# Side-chain recognition between a minibinder and a putative nuclease

The target is a putative pre-16S rRNA nuclease from Chloroflexota.

Target sequence: MEIGLTDIAKVGRTLGLDVGDRWIGVSLSDPEGILASPLTRITRMGTEATIEAILQLVRQYEVKRIVAGLPYSMQGGLGQQAIKVLDFLHELRQHLEIPVEAVDERLSTVAAGRRMREAGIVKKRKKEKIDAAAAAIILQAYLDEVRPP

Starting minibinder sequence: MSEKERRRERMLEIIRRALDELFADDPKPTAAEYQRVYSRVKDAMPEDLKAAFPDMFREVLKEVDQ

Computed backbone of the complex, before any changes:
Amino acid sequence: MEIGLTDIAKVGRTLGLDVGDRWIGVSLSDPEGILASPLTRITRMGTEATIEAILQLVRQYEVKRIVAGLPYSMQGGLGQQAIKVLDFLHELRQHLEIPVEAVDERLSTVAAGRRMREAGIVKKRKKEKIDAAAAAIILQAYLDEVRPP
Amino acid sequence: MSEKERRRERMLEIIRRALDELFADDPKPTAAEYQRVYSRVKDAMPEDLKAAFPDMFREVLKEVDQ
């Protein structure tokens, strides 16, 4: 089988981000890019410190791609929070050589999130785990969407 | 108007042109398309205006998105 060096089909681990004002929820996929799991929450202590925390996770887990949810407003357009996310991703990308992709949060969360809550995976636990679970829902929807049928 | 205001207006027009082109190609741009346009225009801005860019981008986006 001839495969290029980039081998877009060979996913590797993907890091999922739920970017908020004070916290970033973090999730991680398996190396085959099939299942997303909650990982941690990063407290935002300024842009440089936040980016360094992400870079440490990228190195630790040999992450090959980052995806981050882009929150749309109730009217379907990009609100103020989405713009803040775009700006953060721009800054993050300046420090990385792996892809950083924004994904639409609205299309991704309904079935996966319901399934996790109904299965008890997202329990009433510390706030930290709730934020990571949201990041996992975002990442799982991305993985489901990009997988071949 | 002041020189600062003139520079700001020129950059708003650049943002407007980029977003008009984006919406002309696709009336419902994807998250990835928004990300590419945002980054491309911010990278092209003078360094002293980059801190204001997020607010300027949002301002124009509200105009073109209705």

All structures and binding effects described here are computational predictions, not measurements.

## 1. F57Y

The F57Y variant is predicted to bind more weakly than the starting design, which serves as the template. In binder helix 3, F57 rests against target I83, whereas the tyrosine variant yields no reliable bound structure. The added hydroxyl may be hard to accommodate beside an aliphatic side chain.

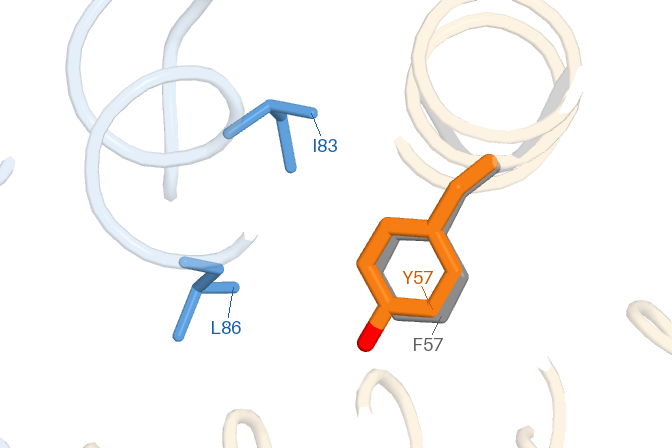
F57Y overlaid on the template's pose near target I83 and L86, with the old side chain gray, the new one orange and target residues blue. Each close-up shows one of several predicted models, with close polar atoms joined by dashes; the discussion ignores those that don't recur across predictions.

## 2. K42R

Once K42R is introduced, the modelled interaction weakens. K42, in binder helix 2, forms salt bridges with target D87 and E91 and lies against H90. Arginine keeps the charge, yet the variant cannot be placed with confidence. Its broad guanidinium group may fit less well than lysine's compact amine.

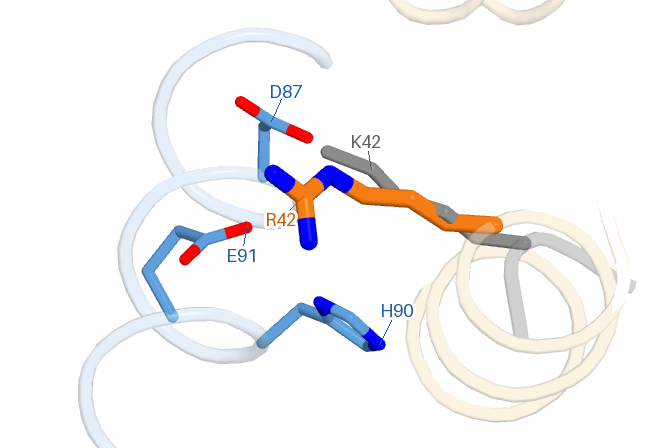
K42R overlaid on the template's pose, with target D87, H90 and E91.

## 3. R58N

R58N makes the binder's predicted hold on the target worse. In helix 3, R58 leans on target Q80 and I83. The variant's bound position is uncertain, but asparagine is plausibly too short to cover the same surface.

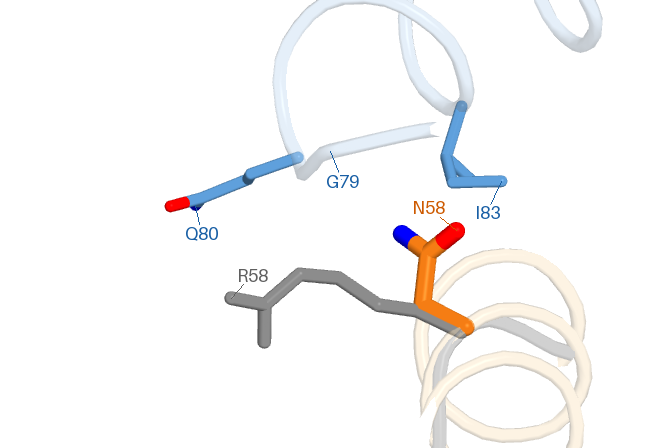
R58N overlaid on the template's pose, with target G79, Q80 and I83.

## 4. R58Y

Carrying R58Y, the binder is expected to bind far more readily. Tyrosine keeps arginine's contacts with target Q80 and I83 and adds the loop residue G79. Glycine leaves the backbone accessible, and a flat, rigid ring may settle there better than a flexible charged chain. This variant becomes the template.

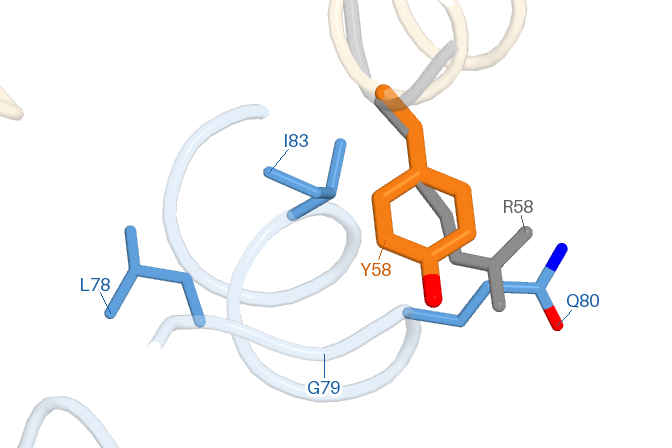
R58Y beside target L78, G79, Q80 and I83.

## 5. Q35K

Versus the template, the Q35K variant is predicted to be much the weaker binder. Q35, in helix 2, contacts target L86, E101 and A102 and hydrogen-bonds to the backbone of V100 and A102. No dependable complex emerges with lysine, perhaps because it brings a full charge into a partly hydrophobic site.

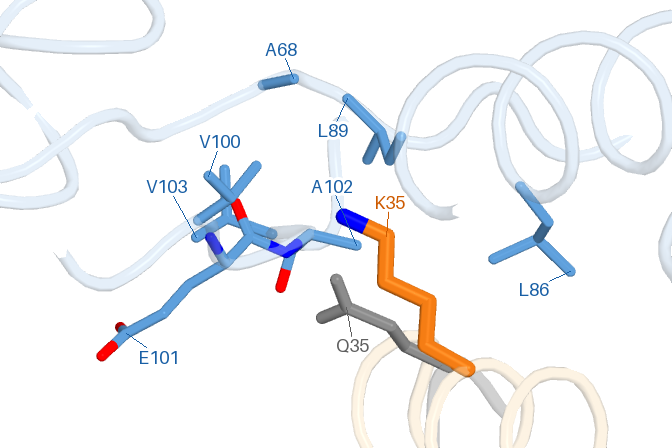
Q35K overlaid on the template's pose, with target residues including L86, V100, E101 and A102.

## 6. S39Q

The S39Q mutation gives a far poorer computed binder. In this template, S39 of helix 2 hydrogen-bonds to target H90. Glutamine lies against target H90 and R93 without making that bond, which suggests that its polar tip extends beyond the useful position.

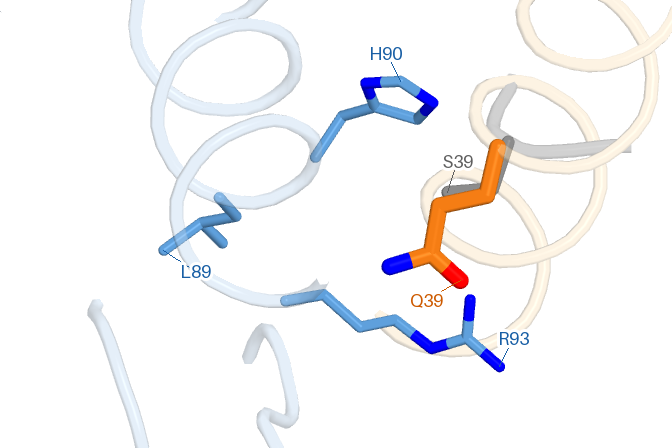
S39Q beside target L89, H90 and R93.

## 7. D43P

The D43P variant is a much weaker predicted binder than the template. Binder D43 hydrogen-bonds to target H90, and the variant has no trustworthy bound model. Proline cannot supply that side-chain bond, and because it lacks a backbone amide hydrogen, it may also distort binder helix 2.

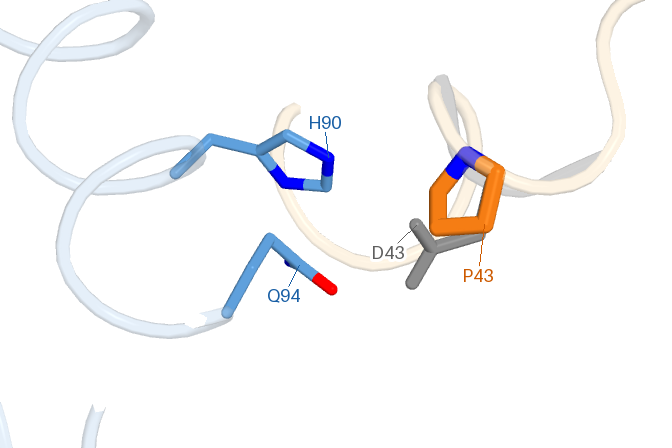
D43P overlaid on the template's pose, with target H90 and Q94.

## 8. A31W

With A31W in place, the computed interaction weakens sharply. At the start of binder helix 2, A31 nestles against target strand residues L70, A102, V103 and D104. The tryptophan variant's placement is unreliable; a likely difficulty is fitting an indole into space that suits a methyl group.

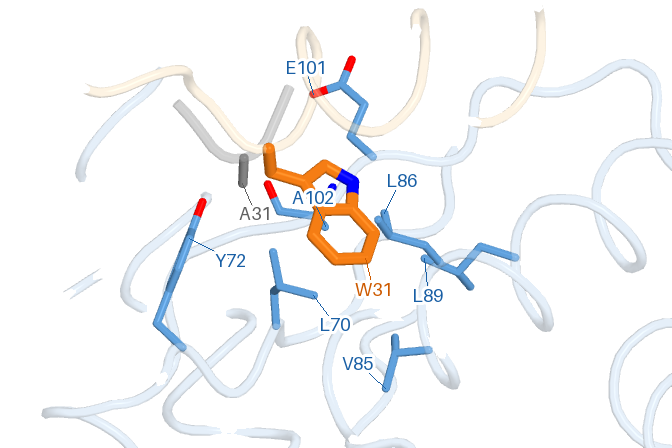
A31W with target residues including L70, Y72, L86 and A102.

## 9. Y34R

Y34R is predicted to make binding far worse. In binder helix 2, Y34 covers target loop residue L78, while the arginine variant finds no well-defined position. A charged side chain is presumably a poor replacement for an aromatic ring against leucine.

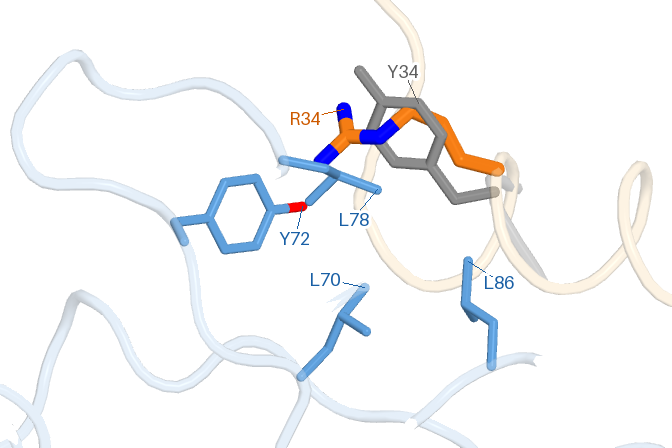
Y34R overlaid on the template's pose, with target L70, Y72, L78 and L86.

## 10. F57I

Bearing F57I, the binder is expected to bind much less readily. The mutation removes the ring that meets target I83, and the resulting complex is too uncertain to interpret. Since isoleucine is also nonpolar, hydrophobicity alone seems insufficient here.

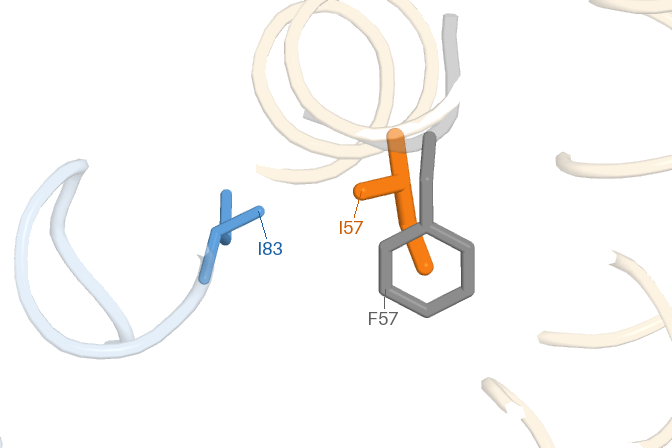
F57I with target I83.

## 11. F57V

Compared with the template, the F57V variant is modelled as by far the weaker binder. Valine still touches target I83. Elsewhere, binder Y34 gains target L70 and Y72 and binder L61 gains target I83, but binder Y58 loses target G79. The interface appears to shift around the smaller residue. Together with the tyrosine and isoleucine variants, this points to a need for phenylalanine's reach and wholly nonpolar ring.

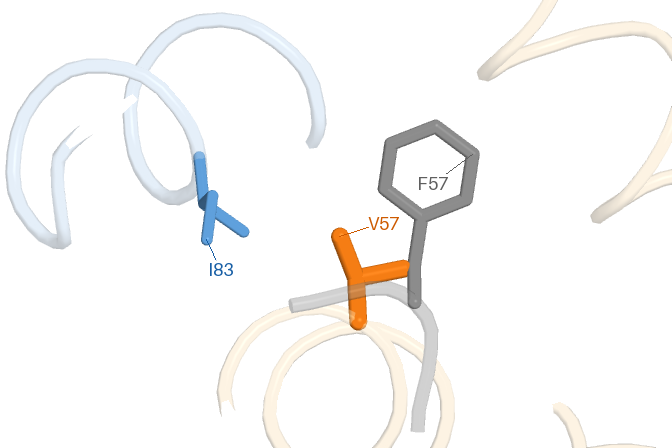
F57V beside target I83.

## 12. S39D

S39D yields a much worse predicted binder. Aspartate trades serine's hydrogen bond to target H90 for simple contact and forms a salt bridge with target R93.

The neighbors also rearrange. Binder Q35 loses target E101 and its bonds to the V100 and A102 backbone, instead bonding to the backbone of target L86 and touching L89. Binder Y38 gains target H90. The new salt bridge apparently fails to repay the disturbance, and as with glutamine, a residue larger than serine seems ill suited here.

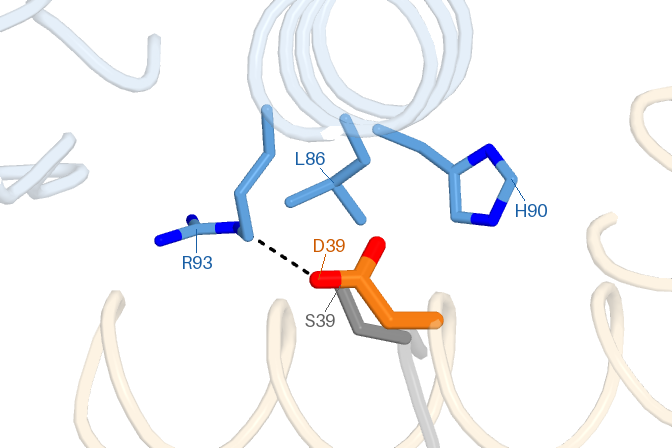
S39D beside target L86, H90 and R93.

## 13. A31L

The A31L variant is computed to bind far more weakly than the template. Leucine retains target L70, V103 and D104 but loses A102. One helical turn away, binder Q35 gives up target E101 and both backbone hydrogen bonds, and now touches and hydrogen-bonds to target R93. Extra bulk at position 31 may pry the helix away from the target strand.

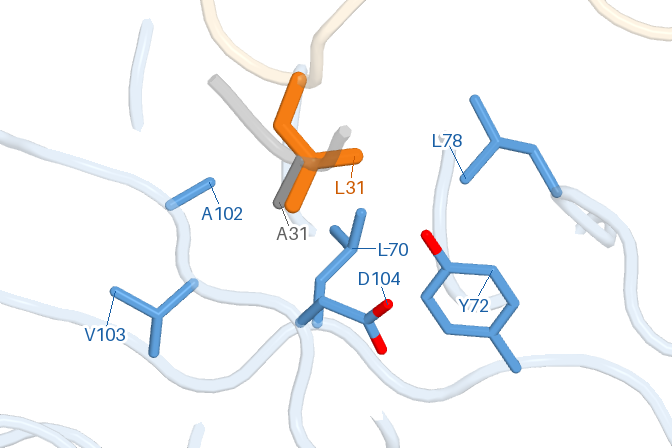
A31L with target residues including L70, A102, V103 and D104.

## 14. Y58F

Once Y58F is introduced, the predicted interaction weakens greatly. Phenylalanine meets the same target residues, G79, Q80 and I83, and binder Q35 adds a contact with target R93. The comparison implicates the tyrosine hydroxyl, but the contacts do not explain its contribution.

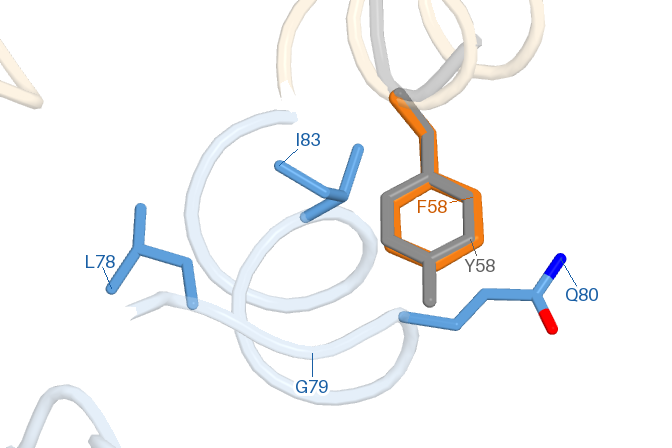
Y58F beside target L78, G79, Q80 and I83.

## 15. K42E

K42E makes modelled binding much worse. It replaces the positive charge paired with target D87 and E91 by a negative one, and no convincing complex results. Repulsion among the carboxylates is a likely cause. Read alongside K42R, this suggests that both the charge and the shape of lysine matter.

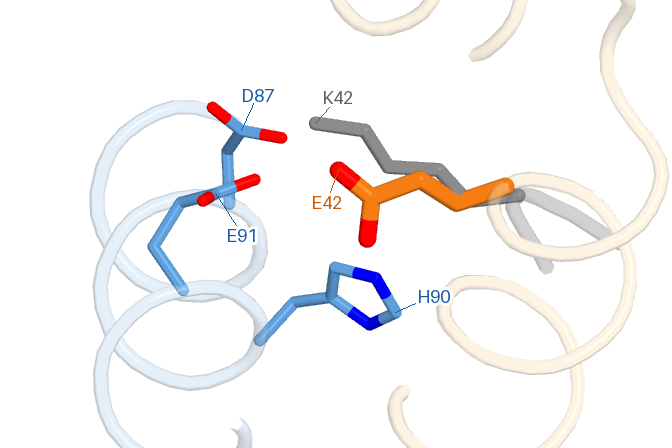
K42E overlaid on the template's pose, with target D87, H90 and E91.

## 16. Q35F

With Q35F, the binder is predicted to bind more readily. Phenylalanine forfeits glutamine's hydrogen bonds to the target backbone and its contact with E101. It keeps target L86 and A102 and also lies against L89, H90, R93 and V100.

The ring thus spans a largely nonpolar surface between a target helix and strand. That packing seems to outweigh the lost bonds, in a way that charged lysine presumably cannot. This variant, carrying Q35F+R58Y, becomes the template.

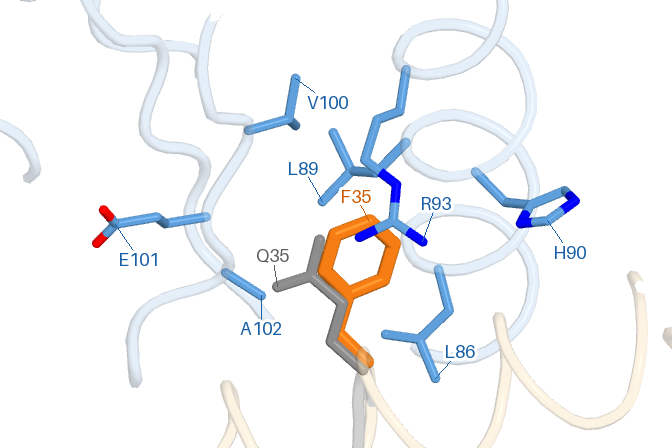
Q35F with target residues including L86, L89, H90, R93, V100 and A102.

## 17. T30S

Versus the template, the T30S variant is expected to be about as good a binder. Threonine and serine alike only graze target Y72 from the binder loop preceding helix 2, so the lost methyl group probably contributes little. The template keeps T30.

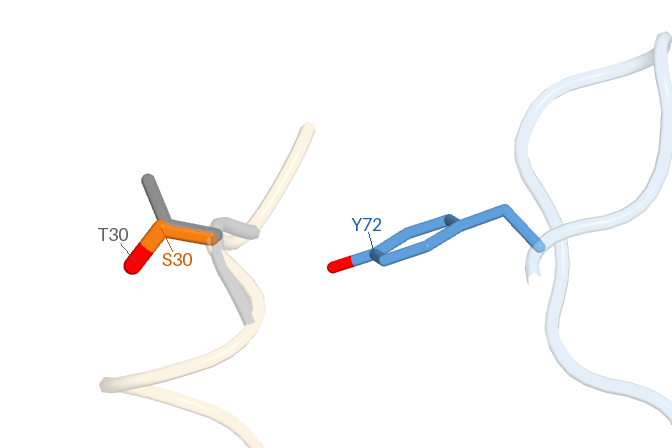
T30S beside target Y72.

## 18. A31W

A31W, now made on the template containing F35, gives a far worse predicted binder. Here alanine contacts target L70, A102 and V103, and its backbone hydrogen-bonds to target Y72. Tryptophan keeps L70 and V103, reaches target L78 and D104, and hydrogen-bonds to D104, but loses A102 and the Y72 bond. The added contacts apparently cannot replace the close approach that alanine permits.

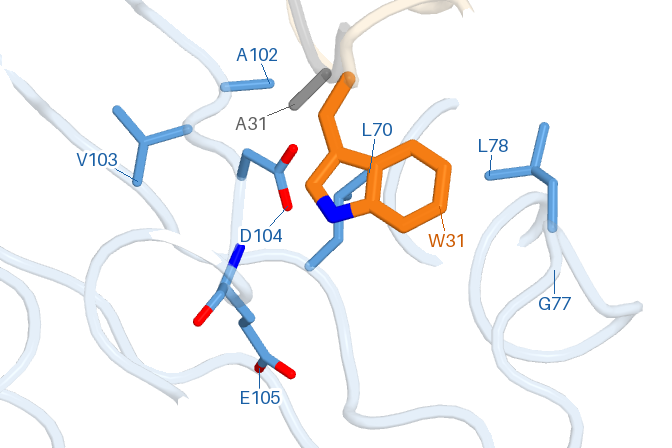
A31W with target residues including L70, L78, A102, V103 and D104.

## What the target favors

The best design in the series is Q35F+R58Y, predicted to bind far better than the starting design.

Final sequence: MSEKERRRERMLEIIRRALDELFADDPKPTAAEYFRVYSRVKDAMPEDLKAAFPDMFYEVLKEVDQ

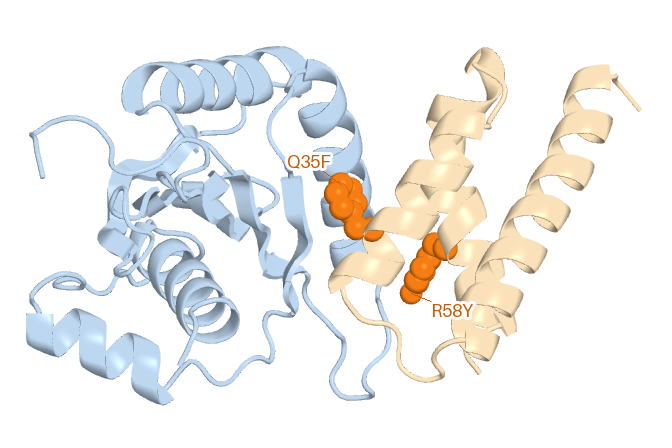
The final complex, with the target pale blue, the binder pale orange and the mutated side chains F35 and Y58 as orange spheres.

The predictions favor an interface carried by binder helices 2 and 3, with aromatic rings matched to particular sites. Phenylalanine at 35 covers the target surface around L86, L89, V100 and A102. Tyrosine at 58 lies across target G79, Q80 and I83, and phenylalanine at 57 also meets I83. These adjacent rings are not interchangeable: the hydroxyl is favored at 58 and disfavored at 57. Binder Y34 covers target Y72 and L78, a site where arginine fares poorly.

The favored polar residues are lysine at 42, paired with target D87; a small serine at 39, hydrogen-bonded to target R93 in the final model; and aspartate at 43, bonded to target H90. Position 31 is best left as alanine, close against the target strands. Further contacts remain untested by mutation: binder Y38 with target L86 and D87, binder P54 with D87, binder L61 with L78, and the binder P29 backbone with Y72.

The predictions argue against bulk at 31, larger residues at 39, positive charge at 34 or 35, charge reversal at 42, proline at 43, and short side chains at 57 or 58. They give little reward for a new salt bridge or hydrogen bond that comes at the expense of the surrounding fit.